Sequence changes in a nanobody modelled against D-alanyl-D-alanine dipeptidase

The surface covered by the binder on its target, an Actinomycetes D-alanyl-D-alanine dipeptidase, consisted mostly of loops, with some strand and helix, and mixed aromatic and aliphatic side chains with charged ones. The binder was a nanobody (VHH) of 122 residues. All structures and binding effects described here were model predictions, and experiments might show otherwise.

Target sequence: MTRIAHVPIRESGEELLDVAVSSPVAVAVPTLLRRGVVDRLVVAQSMLPRDVRLLVVDGYRPGDPDGPDADPSHPTGGAVDLMLSVGGAVDLPVPAGGLAATLPRCCADTSPVPAPPTARLMVTALTAAGLVNSPTRWWHWSYGDRFWAFASGAPHARYGPVPPTR

Starting binder sequence: QVQLVETGGGLVQAGGSLRLSCAASGNISRFDRIGWYRQAPGKQRELVAAIFRTGITGYADSVQGRFTISRDNAKNAVYLQMNSLTPEDTAVYFCNAIKRDAKDPFGDIKYWGQGTQVTVSS

Here is the predicted structure of the unmutated complex.
Amino acid sequence: MTRIAHVPIRESGEELLDVAVSSPVAVAVPTLLRRGVVDRLVVAQSMLPRDVRLLVVDGYRPGDPDGPDADPSHPTGGAVDLMLSVGGAVDLPVPAGGLAATLPRCCADTSPVPAPPTARLMVTALTAAGLVNSPTRWWHWSYGDRFWAFASGAPHARYGPVPPTR
Amino acid sequence: QVQLVETGGGLVQAGGSLRLSCAASGNISRFDRIGWYRQAPGKQRELVAAIFRTGITGYADSVQGRFTISRDNAKNAVYLQMNSLTPEDTAVYFCNAIKRDAKDPFGDIKYWGQGTQVTVSS
Repeated sequence: MTRIAHVPIRESGEELLDVAVSSPVAVAVPTLLRRGVVDRLVVAQSMLPRDVRLLVVDGYRPGDPDGPDADPSHPTGGAVDLMLSVGGAVDLPVPAGGLAATLPRCCADTSPVPAPPTARLMVTALTAAGLVNSPTRWWHWSYGDRFWAFASGAPHARYGPVPPTR
Repeated sequence: QVQLVETGGGLVQAGGSLRLSCAASGNISRFDRIGWYRQAPGKQRELVAAIFRTGITGYADSVQGRFTISRDNAKNAVYLQMNSLTPEDTAVYFCNAIKRDAKDPFGDIKYWGQGTQVTVSS
């Protein structure tokens, strides 16, 4: 059983930023993320070929972190859901194996086949920028949340849940 | 316990179209991703189309421009419009839904339909 809920939080105080306003990173929908996540997406994008762009498809979602279906990630602004845009087309980078299939620790419903070259570039760039990928939800990348802290071995998360504005 | 039931499969001539439907027994707005997979005889199951919680869609290269995934949250249904079909599209098509596992954030919960056969004759 995973013990992510027991990871302590030392809240950074970083605000939620509108990704489209605060960065050149492409978004498919209006999305808020913590500055540390936005900055890392910019770094990762700089490492990709010009015709391969990260596309943000989800980010901050308010929620009850203590509820029975608590999400330790998206309510903090530390998690982003990503796809690729290659030559202007939105791509499924994981035909059968998933992005996690290129990592030795992945055991999701993905096949063990090699990932497409663009998916490998994406994984390399995002990992080098300090994000961690879900082993079963290939679109999910985290920084600073409890998911990231547990997966990376950090002693605490940097981001706690952000309540919705009134 | 969500059940998924696919309909709309059948026999069609090459160049033709089919529309698959996936009816869910529960609220589909709670899923992180819903997708259509297909499996041809002797091959591995492959993801051909996906729609995410935010409504953003993605497609495998082999079907890009020919297939369209859509959903109707009010009807708890997801659709796959398949145009310009070729014999290589012959497969059993499965509806799949994924949500985060609240008990294991590194895991997920997957729901699968029983599949519907699509056969494209030359």

Residues were numbered sequentially along each chain, without an antibody numbering scheme. Each design was made from, and compared with, the best sequence up to that point, termed the parent sequence.

Design 1. Asp104→Glu, in CDR3, was predicted to make binding weaker. Both side chains only grazed target Thr2, and the longer one kept the same charge. The binder shifted on the target, but the contacts offered no clear explanation for the loss. The change was discarded.

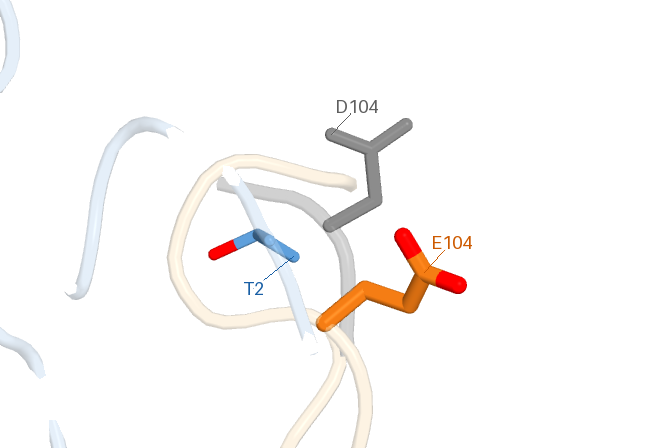
Asp104→Glu near target Thr2, with the old side chain in gray, the new one in orange and target residues in blue. Throughout, dashed lines are the polar contacts of just the one model drawn; only those that persist from model to model count as bonds in the text.

Design 2. Following Arg100→Thr in CDR3, the modelled binder bound about as tightly as the parent sequence. Arginine had formed a salt bridge with target Asp71 and hydrogen bonds to the backbone of target Asp69 and Ala70. Threonine gave these up, but hydrogen-bonded to target Arg137, while binder Asp108 gained a hydrogen bond to target Thr136. The new interactions may have offset the old. Arg100 was retained.

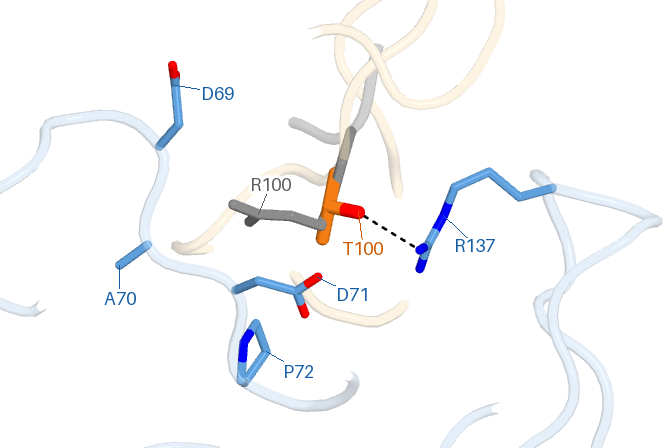
Arg100→Thr with target Asp69, Ala70, Asp71, Pro72 and Arg137.

Design 3. When Tyr59→Gly in CDR2 and Ile98→Tyr in CDR3 were combined, the parent sequence remained the better predicted binder. Position 59 stayed marginal to the interface, and Tyr98 lay against target Trp139 as isoleucine had. The pose moved, however, and binder Arg100 and Phe106 lost their backbone-mediated hydrogen bonds to the target. The larger ring may have displaced CDR3, but the changes were not separated, and neither was kept.

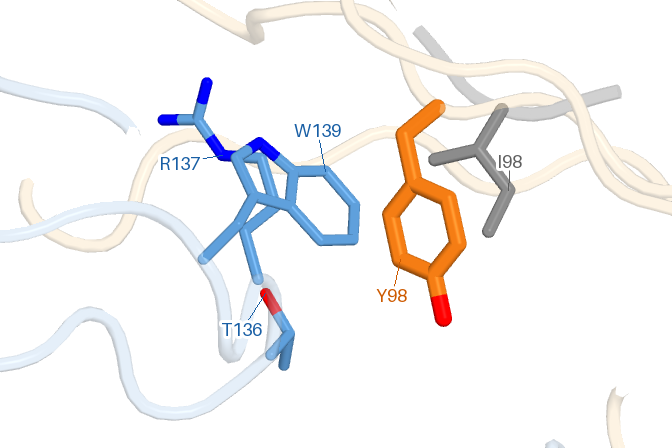
Ile98→Tyr with target Thr136, Arg137 and Trp139.

Design 4. With Asp32→Met in CDR1 and Arg100→Asn, the binder was expected to bind worse. Met32 rested on target Arg137 in place of a salt bridge to target Arg61, and Asn100 touched target Ala70 and Asp71 without the polar bonds of arginine. Since design 2 had tolerated the loss of Arg100, suspicion fell on position 32, although asparagine need not behave like threonine. Both changes were dropped.

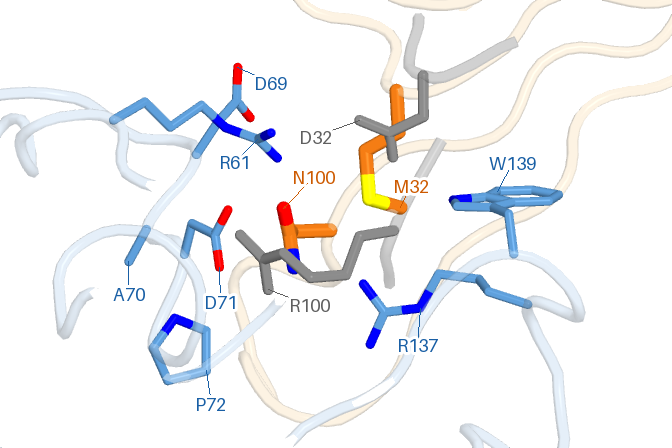
Arg100→Asn and Asp32→Met with target Arg61, Asp69, Asp71, Arg137 and Trp139.

Design 5. The prediction for Asp32→Trp together with Ile56→Phe in CDR2 was much weaker binding. In the parent sequence, Asp32 paired with target Arg61, and Ile56 sat against target Ala28, Val29 and Val57. The variant could not be placed reliably on the target, so crowding by the aromatic rings remained a conjecture. Neither change was kept.

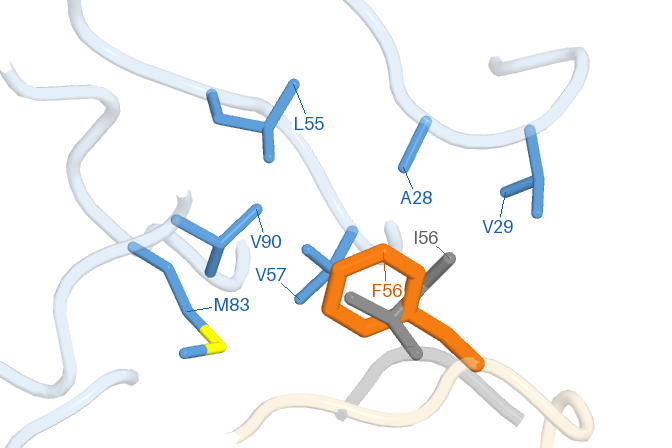
Ile56→Phe with target Ala28, Val29, Val57 and Met83.

Design 6. After Tyr59→Met, computed binding was about as tight as before. Tyrosine had only brushed target Val90, Asp91 and Leu92, and methionine stayed similarly distant, suggesting that the ring contributed little at this edge of the interface. The parent sequence was unchanged.

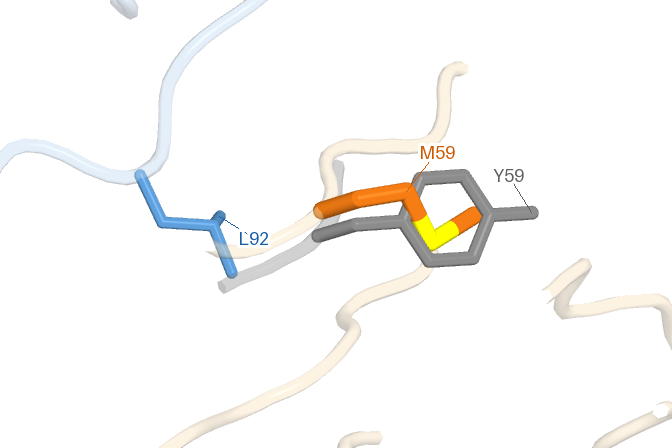
Tyr59→Met near target Leu92.

Design 7. With Arg33→Met in CDR1, the parent sequence was outperformed as a predicted binder. Arginine had lain against target Trp139 without forming a salt bridge. In a shifted pose, methionine contacted both Trp138 and Trp139, and framework Gln44 of the binder reached target Val113. A flexible, uncharged side chain probably suited the indole rings while avoiding the cost of burying a charge. Met33 was carried forward.

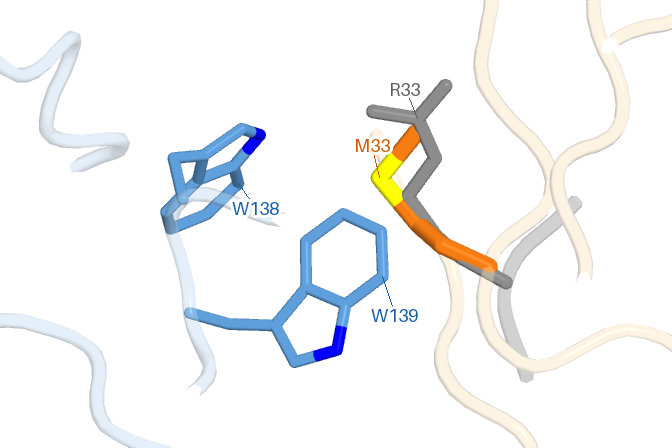
Arg33→Met with target Trp138 and Trp139.

Design 8. When Gly58→Met in CDR2 and Lys103→Asn in CDR3 were made, the modelled binder bound far worse. Position 103 only skimmed the target's N terminus in either form. Met58 pressed against target Met83, Val90 and Leu92, which glycine had scarcely reached, while binder Met33 lost target Trp138. The added bulk may have wedged the surfaces apart, although this pair did not isolate it. Both changes were discarded.

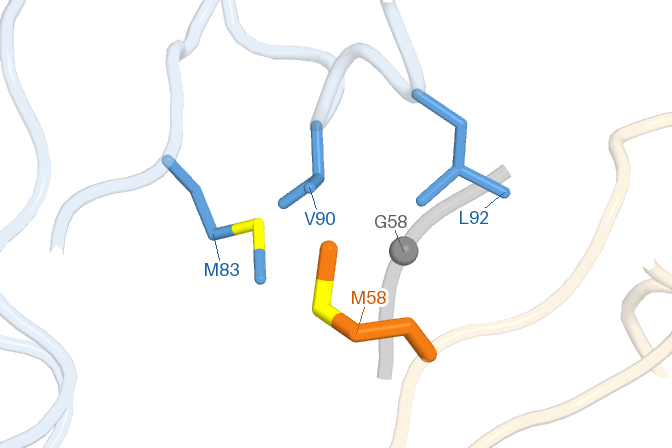
Gly58→Met with target Met83, Val90 and Leu92.

Design 9. Asp32→Leu with Tyr59→His was predicted to weaken binding. In this model of the parent sequence, Asp32 lay on target Trp139, whereas leucine lay on target Arg137. His59 remained peripheral, and binder Met33 again lost target Trp138. A hydrophobic residue at 32 may have been poorly suited to the nearby target arginines, but histidine could also have contributed. Neither change was retained.

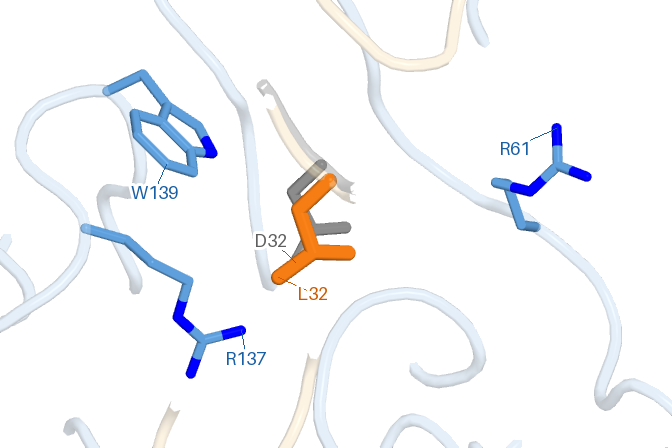
Asp32→Leu with target Arg61, Arg137 and Trp139.

Design 10. Following Gly58→Arg, the binder was computed to bind far less tightly. Arginine met target Met83 and Leu92, the pose shifted, and binder Met33 and Gln44 lost their contacts with target Trp138 and Val113. Taken with design 8, this suggested that a long side chain, charged or neutral, did not fit here, or that the backbone needed the flexibility of glycine. Gly58 stayed.

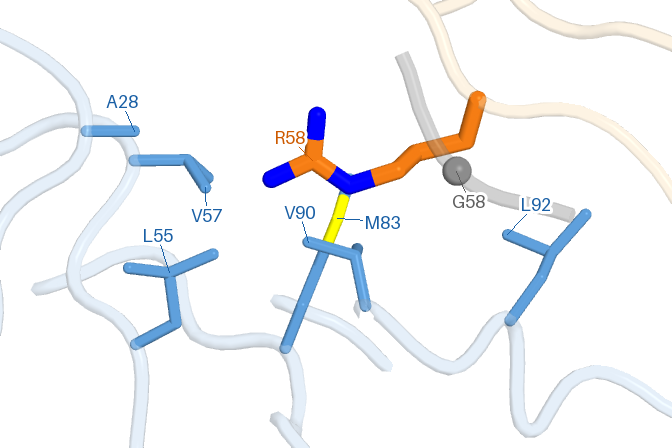
Gly58→Arg with target Val57, Met83, Val90 and Leu92.

Design 11. With Arg100→Ser and Phe106→Gly in CDR3, the parent sequence was roughly matched in predicted binding. Serine gave up the bonds to target residues 69 to 71, and glycine abandoned the packing against target Pro135, Phe147, Phe150 and Ala151. Binder Lys99 gained a salt bridge to target Asp69, but the contacts did not explain why so large a loss was tolerated. The changes were not adopted.

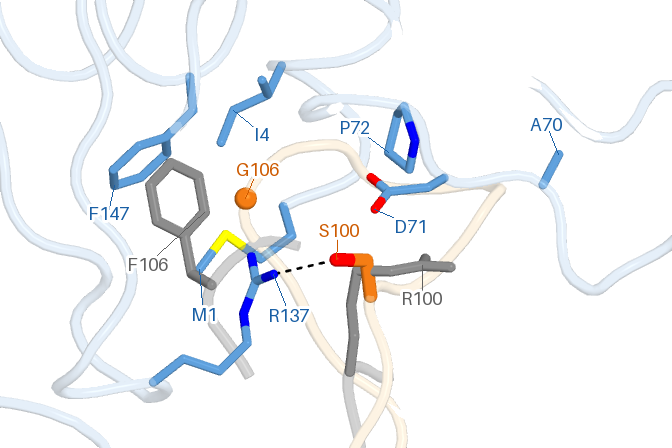
Phe106→Gly and Arg100→Ser with target Ile4, Asp71, Arg137 and Phe147.

Design 12. When Asp108→Ile was made in CDR3, the binder was expected to bind worse. Both residues lay against target Thr136 and Arg137. Although no salt bridge had been seen, a carboxylate plausibly suited these polar, positively charged surroundings better than a branched hydrocarbon. Asp108 was kept.

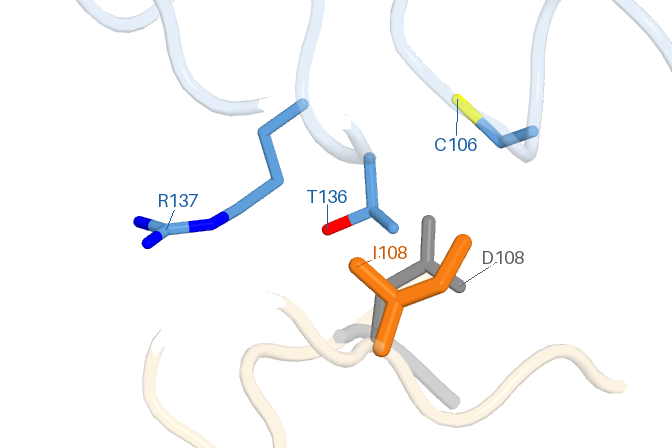
Asp108→Ile with target Thr136 and Arg137.

Design 13. Lys110→Met, in CDR3, made predicted binding weaker. Lysine had no persistent contact with the target. Methionine reached target Thr102, and binder Trp112 gained contact with target Leu103. These additions did not account for the decline, and the change was discarded.

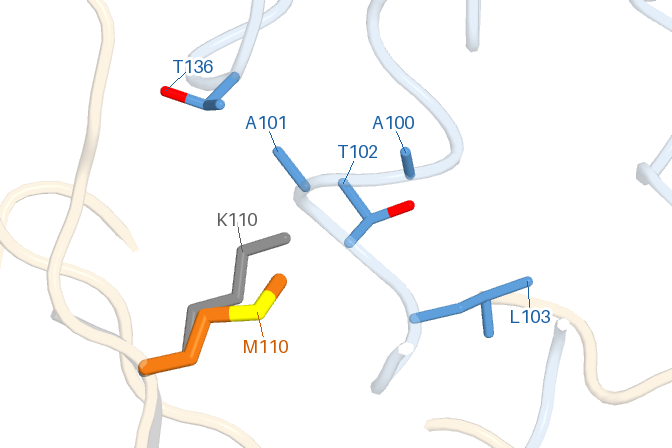
Lys110→Met with target Thr102 and Leu103.

Design 14. After Ile56→Phe alone, the modelled binder bound less tightly. The ring kept target Ala28 and Val57 and extended to Leu55, Met83 and Val90, but lost Val29. Although it touched more of the hydrophobic surface, it was probably too large to sit as isoleucine had, which may also have contributed to design 5. The parent sequence stood.

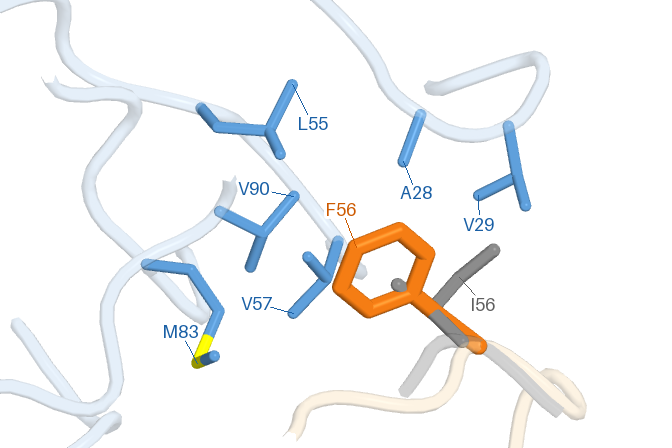
Ile56→Phe with target Ala28, Val29, Leu55, Val57, Met83 and Val90.

Design 15. With Thr54→Arg in CDR2 and Ile98→Thr, the parent sequence was surpassed in computed binding. Thr54 had hydrogen-bonded to the backbone of target Val57 and rested on target Asp58. Arginine formed a salt bridge with that aspartate, hydrogen-bonded to the backbone of target Pro30 and lay along target Val29. Thr98 preserved the contact with target Trp139. The new charge pair was a plausible source of the gain, but neither change was tested alone. Both were carried forward.

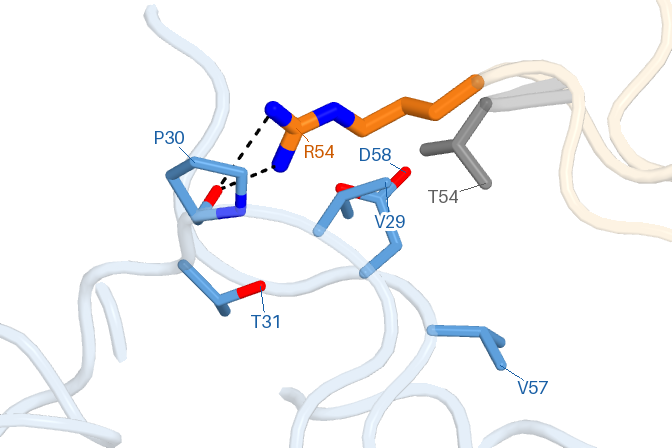
Thr54→Arg with target Val29, Pro30, Val57 and Asp58.

Design 16. When Asp32→Tyr was made, the binder was predicted to bind worse. Tyrosine kept contact with target Trp139 and hydrogen-bonded to target Arg137, but the salt bridge to target Arg61 disappeared. The pose shifted, and binder Pro105 left target Thr2 and Ile4. This single change supported the inference from designs 4, 5 and 9 that a small acidic residue suited the position better than larger neutral ones. Asp32 was retained.

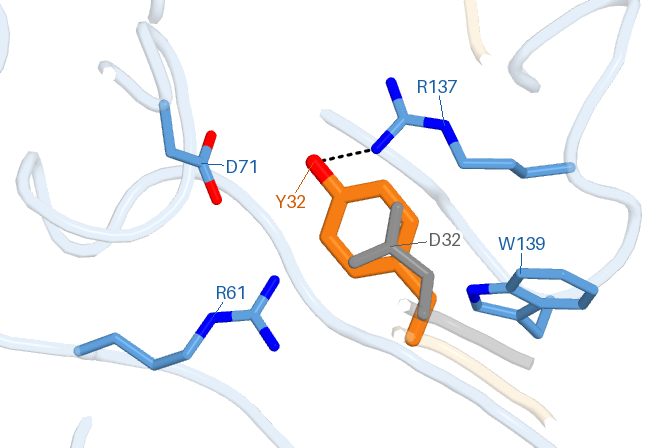
Asp32→Tyr with target Arg61, Arg137 and Trp139.

Design 17. Ala50→Phe, in CDR2, made little difference to predicted binding. Alanine had made no lasting contact, whereas phenylalanine reached target Met83, Leu92 and Trp138. The pose shifted and binder Pro105 lost target Thr2, so the rearrangement may have cancelled any benefit from the added packing. The change was not adopted.

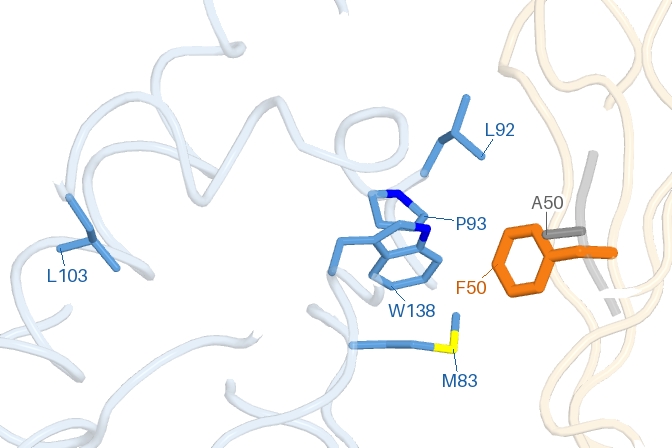
Ala50→Phe with target Met83, Leu92 and Trp138.

Design 18. Following Ile56→Pro, the binder was expected to bind more tightly. Proline kept the contacts of isoleucine with target Ala28, Val29 and Val57, and framework Leu47 of the binder gained contact with target Trp138. Unlike phenylalanine, the compact ring preserved the original fit, and it may also have stiffened CDR2 in a suitable conformation. Pro56 was carried forward.

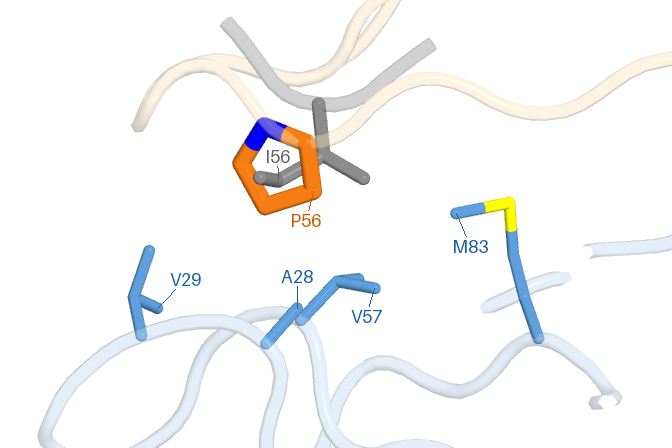
Ile56→Pro with target Ala28, Val29, Val57 and Met83.

Design 18 was the best overall and combined Arg33→Met, Thr54→Arg, Ile56→Pro and Ile98→Thr. Its predicted binding was far stronger than that of the starting sequence, and its interface was modelled with confidence.

Final binder sequence: QVQLVETGGGLVQAGGSLRLSCAASGNISRFDMIGWYRQAPGKQRELVAAIFRRGPTGYADSVQGRFTISRDNAKNAVYLQMNSLTPEDTAVYFCNATKRDAKDPFGDIKYWGQGTQVTVSS

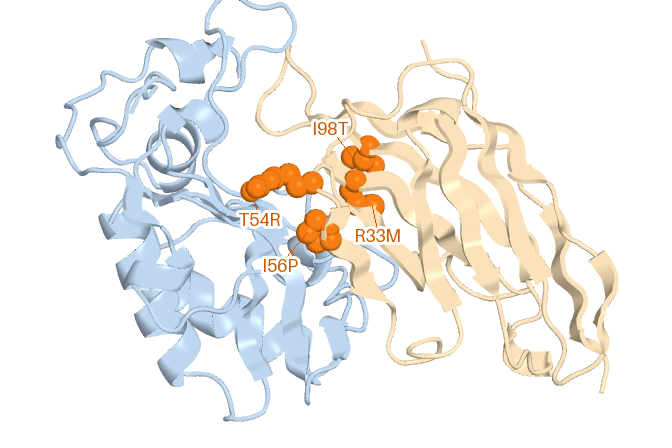
The whole final complex, with the target in pale blue, the binder in pale orange and side chains that differ from the start as orange spheres.

The predictions favored a binder that covered the target's hydrophobic residues with modestly sized side chains and paired with the charges beside them. Target Trp138 and Trp139 were covered by binder Met33, Leu47, Phe52 and Thr98, with uncharged methionine preferred to arginine at 33. Target Ala28, Val29 and Val57 favored compact proline at binder position 56. Among charged residues, the models favored binder Asp32 opposite target Arg61 and binder Asp108 beside target Thr136 and Arg137. They also supported binder Arg54 opposite target Asp58, although it was tested only together with Thr98.

Binder Arg100 and Phe106 made extensive contacts, with the target's Asp69 to Pro72 loop and its Phe147 and Phe150 helix respectively, yet could be replaced together with little predicted effect. Binder positions 50 and 59 each tolerated a hydrophobic replacement without gain. The predictions argued most strongly against long side chains in place of binder Gly58, and also against phenylalanine at 56, larger neutral residues at 32, isoleucine at 108, glutamate at 104 and methionine at 110. Additional contact alone was not a reliable sign of better predicted binding.